The target is small ribosomal subunit protein bS16 from Leptospira.

Target sequence: MVKIRLQRTGAKNNPHYRVVAADARSPRDGKFIDILGHYHPAEVKSQTVLDKEKILGWLSKGAQPTGTVLNLIKHEGIWAEYKQSLKK

Starting nanobody, numbered sequentially like the target: QVQLVESGGGSVQAGGSLRLSCAASGQNFDIDYAGWFRQAPGKEREGVAALDARSGSTYYADSVKGRFTVSLDNAKNTVYLQMNSLKPEDTALYYCAAIVLLRDSSGYEDLEEYWGQGTQVTVSA

In silico complex, binder last:
């Protein structure tokens, strides 16, 4: 099973998180399949940068976002676009 | 699941102090990162202070630097915001947010973000 989840980067004194596609059995800081974006919650301005095309592709293949990633995807409008793509 | 509950809000006069608490509760989690945010009426929510639980590093908005201090008690899973020299422009609903490391039944760990419901701080002139 592929998950779309947060991964903490090794940034020194500057907490950054990546949004990655990874096998659900992989350690949280281990190998990942693909980088799908970045999330910077720490600074006084939160910044979210998501690759919509990659995320839509992984969602269409059945990848499962974690609760936090799902919220980020929703906030960026990508989830609405994915759900629209399921309507026939 | 993790729940964050803020407390310590209230009304004070300008120049006064308040200490906010954010208690995290749940099973099989560690705080990875925590922050305080605020939203005044008619304004967007802004970050106030943050703490990296792994390194102990802290971050502050310029508007509160030198007046506010964020800290974490890992034993109690509680994040604090000490607010000194309060000004009327500090009036807002203050929220706690945290990214926690959750462990599932298989031993795999995921990072998840949680928010509290907020506590009101009102500073009168």

All structures and outcomes here are computed predictions, and none has been tested experimentally.

## Trial 1: Y108N/E109S

The Y108N/E109S variant, set against the starting design as the reference, is predicted to bind about equally well. In CDR3, N108 gives up the tyrosine's packing against target R25, and S109 replaces a salt bridge to target R28 with a hydrogen bond. Binder S57 loses its hydrogen bond to target N13, but new contacts from binder V48, A50 and Y59 to target E43 may compensate. The mutations are not kept.

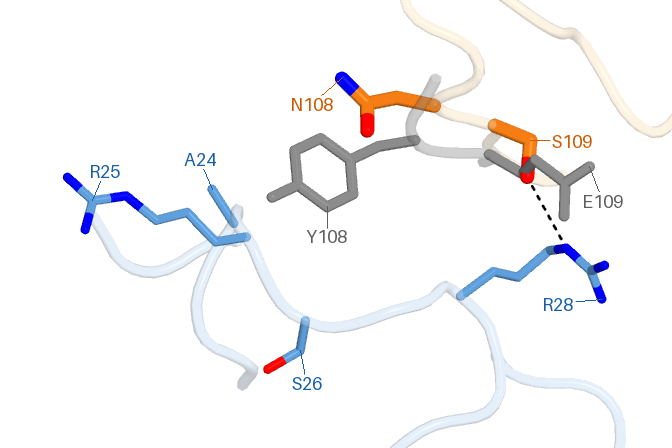
Y108N/E109S near target R25 and R28, with old side chains in gray, new ones in orange and target residues in blue. Dashes in these pictures mark polar contacts in a single prediction; the discussion ignores those that don't recur across predictions.

## Trial 2: Y59Q/E109W

When Y59Q/E109W is introduced into the reference, predicted binding improves. W109 exchanges the salt bridge for packing against target P27 and R28, whose ring and flat guanidinium group suit an indole. In CDR2, Q59 loses the tyrosine's contacts with target N13 and P15, and binder S57 also releases N13. The tryptophan is the likelier source of the gain, although it is not tested alone. This variant becomes the reference.

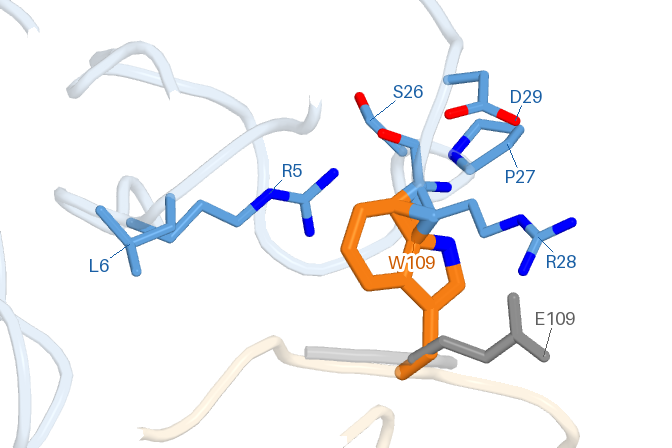
E109W beside target S26, P27 and R28.

## Trial 3: D32W

D32W renders the nanobody a far weaker predicted binder. In CDR1, D32 forms a salt bridge with target R8 and a hydrogen bond to target Y17. Tryptophan removes the charge and adds bulk, either of which could explain the loss, but the variant cannot be placed reliably on the target. The reference stands.

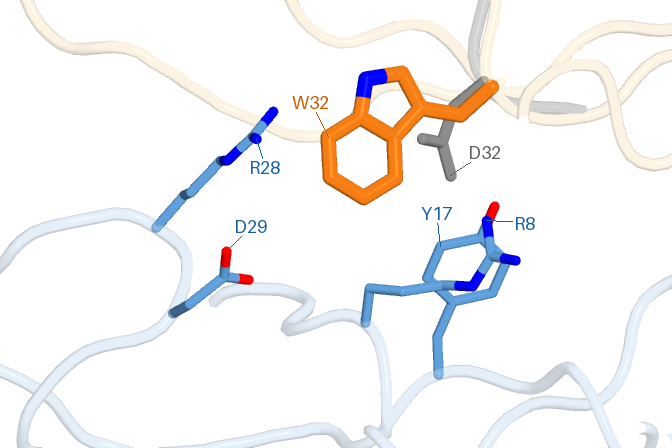
D32W laid onto the reference pose, near target R8 and Y17.

## Trial 4: D32W/L111D

The predicted effect of D32W/L111D on binding is strongly unfavorable. Besides removing the partner of target R8, it puts a charge where binder L111 lies against target L6, Q7 and Y17. The bound arrangement is uncertain, and because D32W is so damaging alone, little can be inferred about L111D. The pair is discarded.

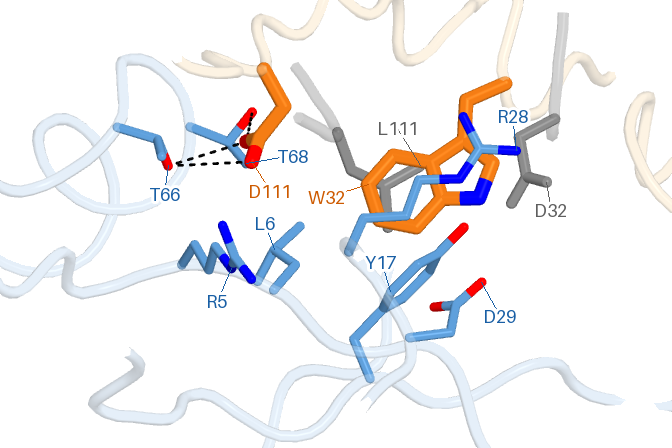
D32W/L111D with target L6, Y17, T66 and T68.

## Trial 5: D110S

Introduced into the binder, D110S gives an improved predicted affinity. This CDR3 position loses a salt bridge with target K3, and the serine only grazes target T66. However, the backbone of neighboring binder W109 gains a hydrogen bond to target R5, suggesting that a small, neutral residue lets the loop settle more favorably. D110S joins the reference.

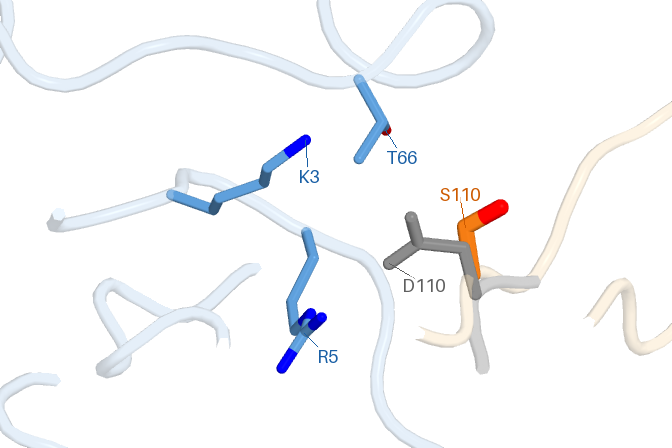
D110S among target K3, R5 and T66.

## Trial 6: D32F/Y33W

Variant D32F/Y33W behaves in the prediction as a severely compromised binder. Phenylalanine cannot reproduce the aspartate's polar bonds to target R8 and Y17. Tryptophan enlarges binder Y33, which rests on target P15 and P41 and hydrogen-bonds to the backbone of target P41 and A42. No dependable complex emerges, the two effects cannot be separated, and neither mutation is kept.

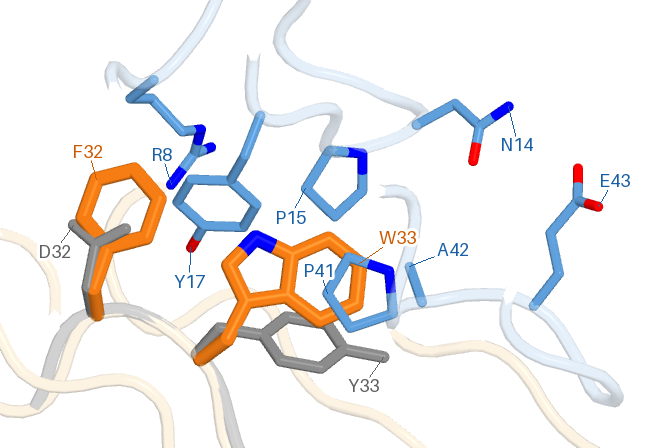
D32F/Y33W laid onto the reference pose, near target R8, Y17, P41 and A42.

## Trial 7: W109E/E113L

Set against the reference, W109E/E113L is a much weaker predicted binder and is dropped. E109 recovers the salt bridge to target R28 but loses the tryptophan's packing on target R5, P27 and R28 and its hydrogen bonds to R5 and S26. Binder Y108 also leaves target A24 and R25. L113 still lies against target Y39 and keeps its backbone bond to target T68, but cannot hydrogen-bond to Y39. Both mutations may contribute.

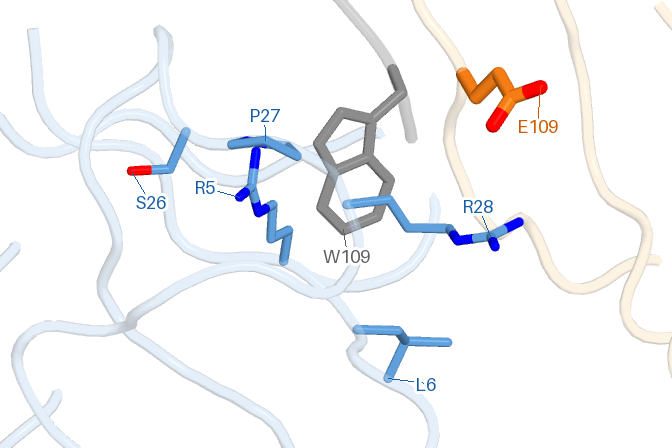
W109E beside target R5, S26, P27 and R28.

## Trial 8: S55N/W109M

When S55N/W109M enters the reference, predicted binding declines sharply. Position 55 in CDR2 goes from no lasting contact to a faint one with target K12. M109 retains only packing against target R28, and binder Y108 loses target R25. A flexible hydrophobic chain thus seems a poor substitute for the broad indole, although S55N may share the blame. The reference is unchanged.

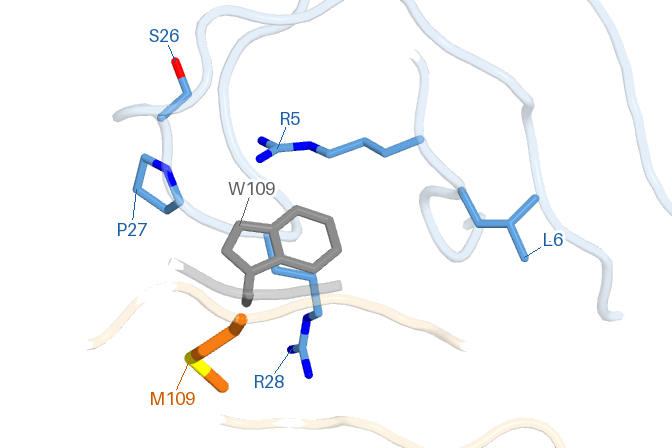
W109M beside target R5, P27 and R28.

## Trial 9: Y33R/L101W

Y33R/L101W is predicted to render the binder far less potent. It puts a charged chain in place of the ring lying on target P15 and P41, and enlarges the CDR3 leucine that meets target R28. Either could disturb the fit, but the variant's placement is too uncertain to tell. It is set aside.

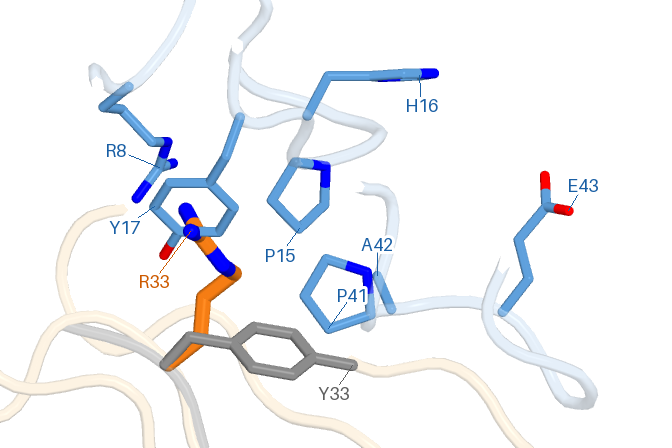
Y33R laid onto the reference pose, near target P15, P41 and A42.

## Trial 10: D32A/L101Y

For D32A/L101Y, the computed effect on binding is highly unfavorable, and no reliable binding geometry is found. Alanine removes the carboxylate serving target R8 and Y17 without adding bulk, which is consistent with a need for the acid itself. A larger residue against target R28 at binder position 101 may also be costly. Neither mutation is retained.

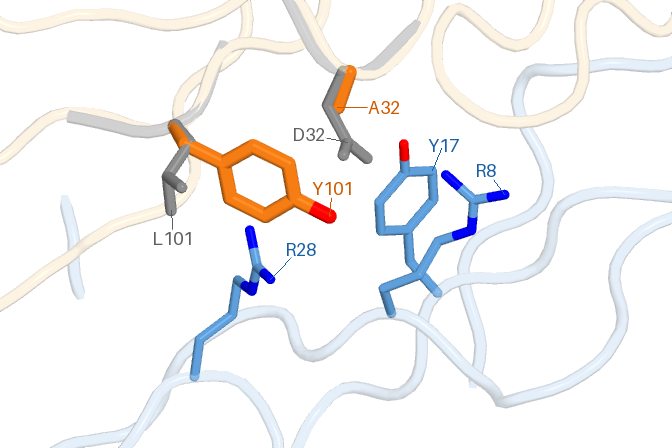
D32A/L101Y laid onto the reference pose, with target R8, Y17 and R28.

## Trial 11: D32W

Introduced into the reference that now carries S110, D32W gives a greatly reduced predicted affinity and is rejected. The variant again has no well-defined position on the target. The change in CDR3 apparently cannot make up for losing the aspartate's bonds to target R8 and Y17.

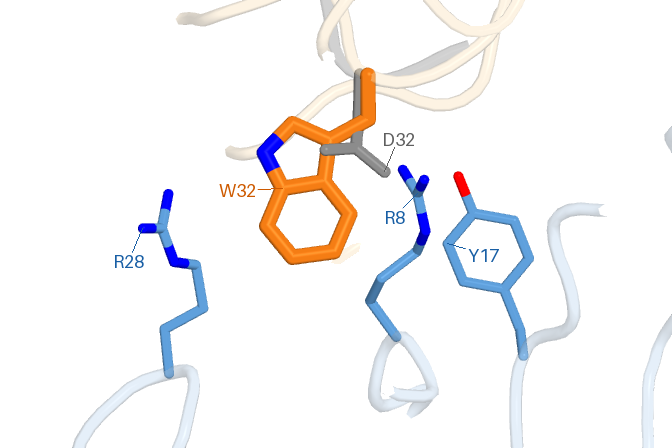
D32W laid onto the reference pose, with target R8, Y17 and R28.

## Trial 12: Y108K/E113L

Variant Y108K/E113L is modelled as a much poorer binder and is not adopted. Lysine replaces a ring lying against target A24 and R25, where a positive charge could be repelled, while leucine cannot supply the glutamate's hydrogen bond to target Y39. Without a trustworthy complex, both explanations remain tentative.

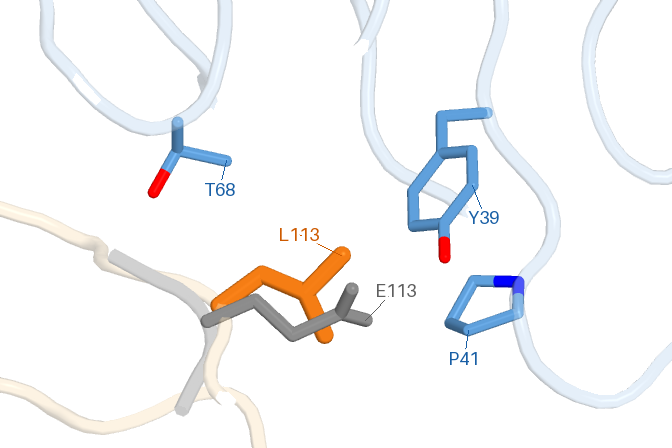
E113L near target Y39, P41 and T68.

## Trial 13: Y33R/W109E

The Y33R/W109E variant is predicted to bind far more weakly than the reference, which stays in place. R33 leaves target P15 and P41 to lie against target A42 and form a salt bridge with target E43, which binder A50 now also touches. E109 makes no lasting contact. The new charge pair appears insufficient to replace what the aromatic side chains provide.

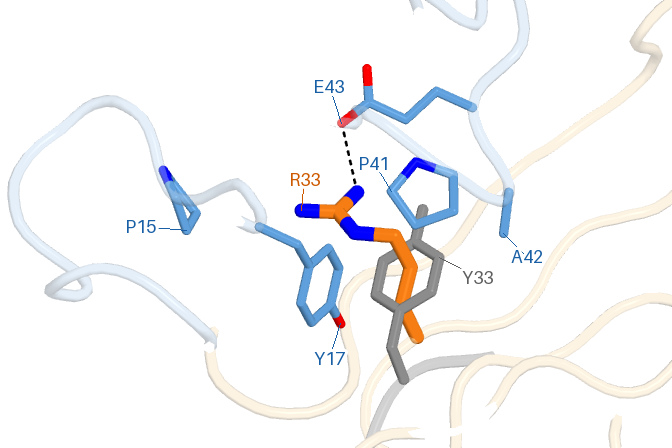
Y33R among target P15, P41, A42 and E43.

## Trial 14: Y33F/L111D

With Y33F/L111D introduced into the reference, predicted binding improves. F33 loses the tyrosine's hydrogen bonds but packs against target Y17, P41 and A42. D111 exchanges the leucine's purely packing role for a polar network, hydrogen-bonding to the backbone of target L6 and to target T66 and T68, while its own backbone bonds to target G67 and T68. These last residues begin a helix, a setting that generally suits aspartate.

Elsewhere, binder D30 and D104 gain salt bridges to target R28 and K3, respectively, and binder I99 reaches target L6. Binder W109 loses its packing on target R5 and its bond to target S26, and binder E112 loses its bond to the backbone of target T68. The D111 network plausibly drives the gain, but neither mutation is isolated. Both pass into the reference.

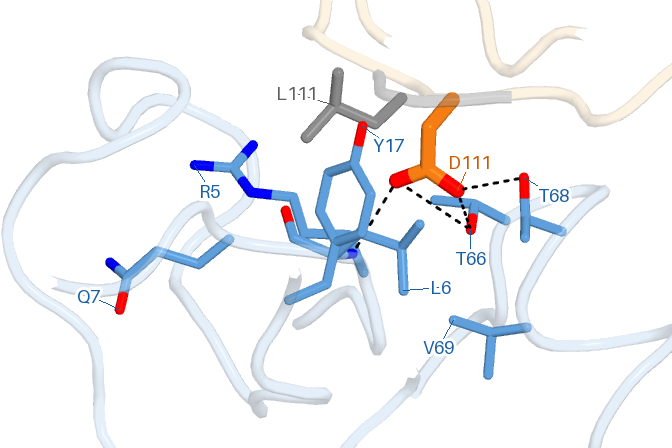
L111D among target L6, T66 and T68.

## Trial 15: D32W/S55T

D32W/S55T renders the binder much less potent in the prediction and is not kept. W32 packs against target R8 and Y17 in place of the salt bridge and hydrogen bond, while position 55 still makes no lasting contact. The binder shifts, parting its F33 from target Y17 and its R54 from target D29. Packing here seems unable to replace the aspartate's polar bonds.

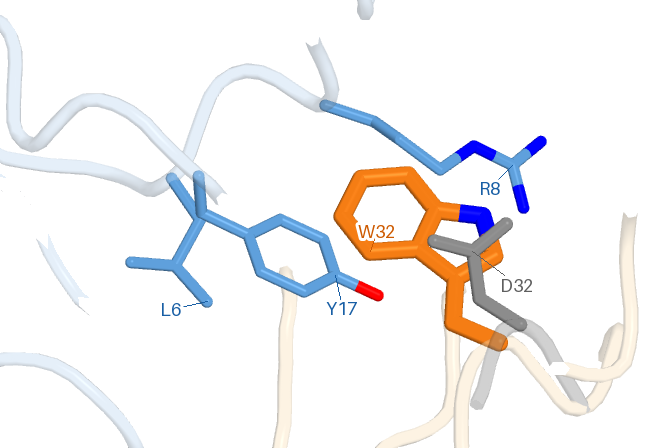
D32W with target L6, R8 and Y17.

## Trial 16: D32W

The predicted effect of D32W alone on the current reference is strongly unfavorable, so D32 stays. No credible bound arrangement is obtained. Replacing the partner of target R8 and Y17 with tryptophan is therefore enough for a large loss without S55T.

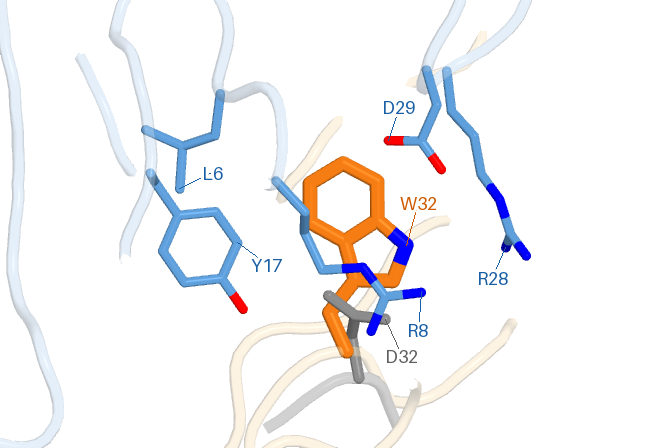
D32W with target R8, Y17, R28 and D29.

## Trial 17: Y108F/E112A

Introduced into the binder, Y108F/E112A gives a much lower predicted affinity and is discarded. Binder Y108 lies against target M1, K3, A24 and R25, and binder E112 bonds to target T68 through its own backbone. Both interactions could in principle survive, so the contacts do not explain the loss, and the variant's own placement is unresolved.

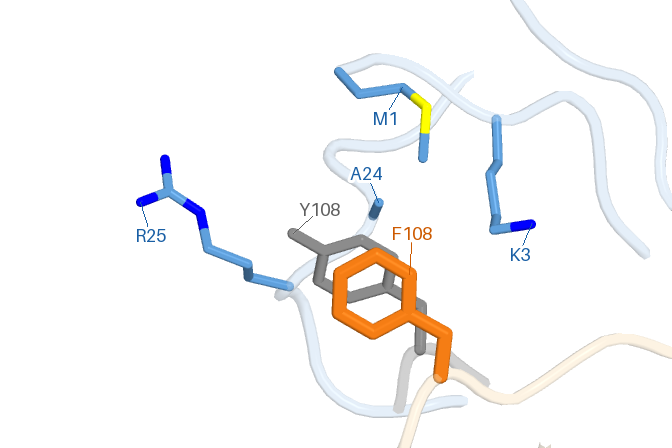
Y108F laid onto the reference pose, near target M1, K3, A24 and R25.

## Trial 18: D111N/E112H

Variant D111N/E112H behaves as a far weaker predicted binder, with no dependable orientation, and is not retained. It removes adjacent negative charges near target T66, G67 and T68. Asparagine preserves the aspartate's shape, so charge may matter at the start of this helix, although the histidine could equally be responsible.

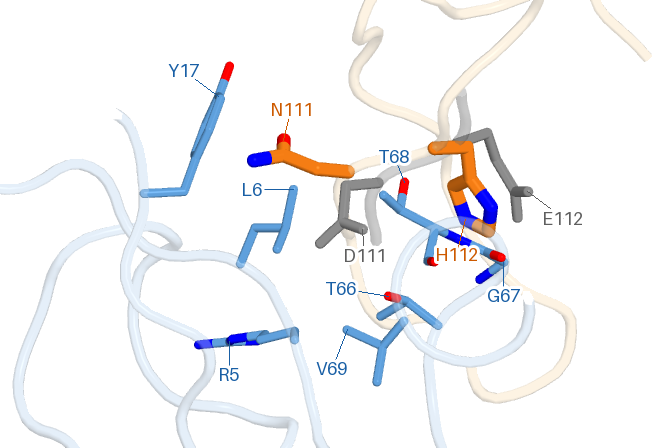
D111N/E112H laid onto the reference pose, near target L6, T66, G67 and T68.

## The final design and the target's preferences

The best design is that of trial 14, carrying Y33F/Y59Q/E109W/D110S/L111D. It is predicted to bind far better than the starting nanobody, with moderate confidence in the modelled interface.

Final sequence: QVQLVESGGGSVQAGGSLRLSCAASGQNFDIDFAGWFRQAPGKEREGVAALDARSGSTQYADSVKGRFTVSLDNAKNTVYLQMNSLKPEDTALYYCAAIVLLRDSSGYWSDEEYWGQGTQVTVSA

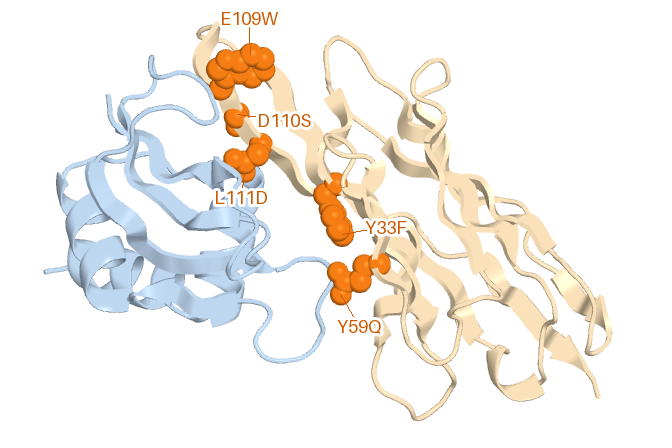
The final complex, with the target in pale blue, the binder in pale orange and side chains that differ from the start as orange spheres.

The predictions favor an interface carried by CDR1 and CDR3, combining well-placed acids with aromatic packing. The clearest preference is for aspartate at binder position 32, facing target R8 and Y17. Paired mutations suggest phenylalanine or tyrosine at 33 against target P41, tryptophan at 109 against target P27 and R28, and aspartate at 111 beside target T66 to T68. Binder L101, Y108, E112 and E113 are best preserved, although each is changed only alongside another residue.

The predictions disfavor every tested variant that replaces D32, puts arginine or tryptophan at 33, or trades W109 for glutamate or methionine. They also caution against pursuing salt bridges for their own sake on this basic surface, since serine is preferred at binder position 110 even though aspartate there pairs with target K3.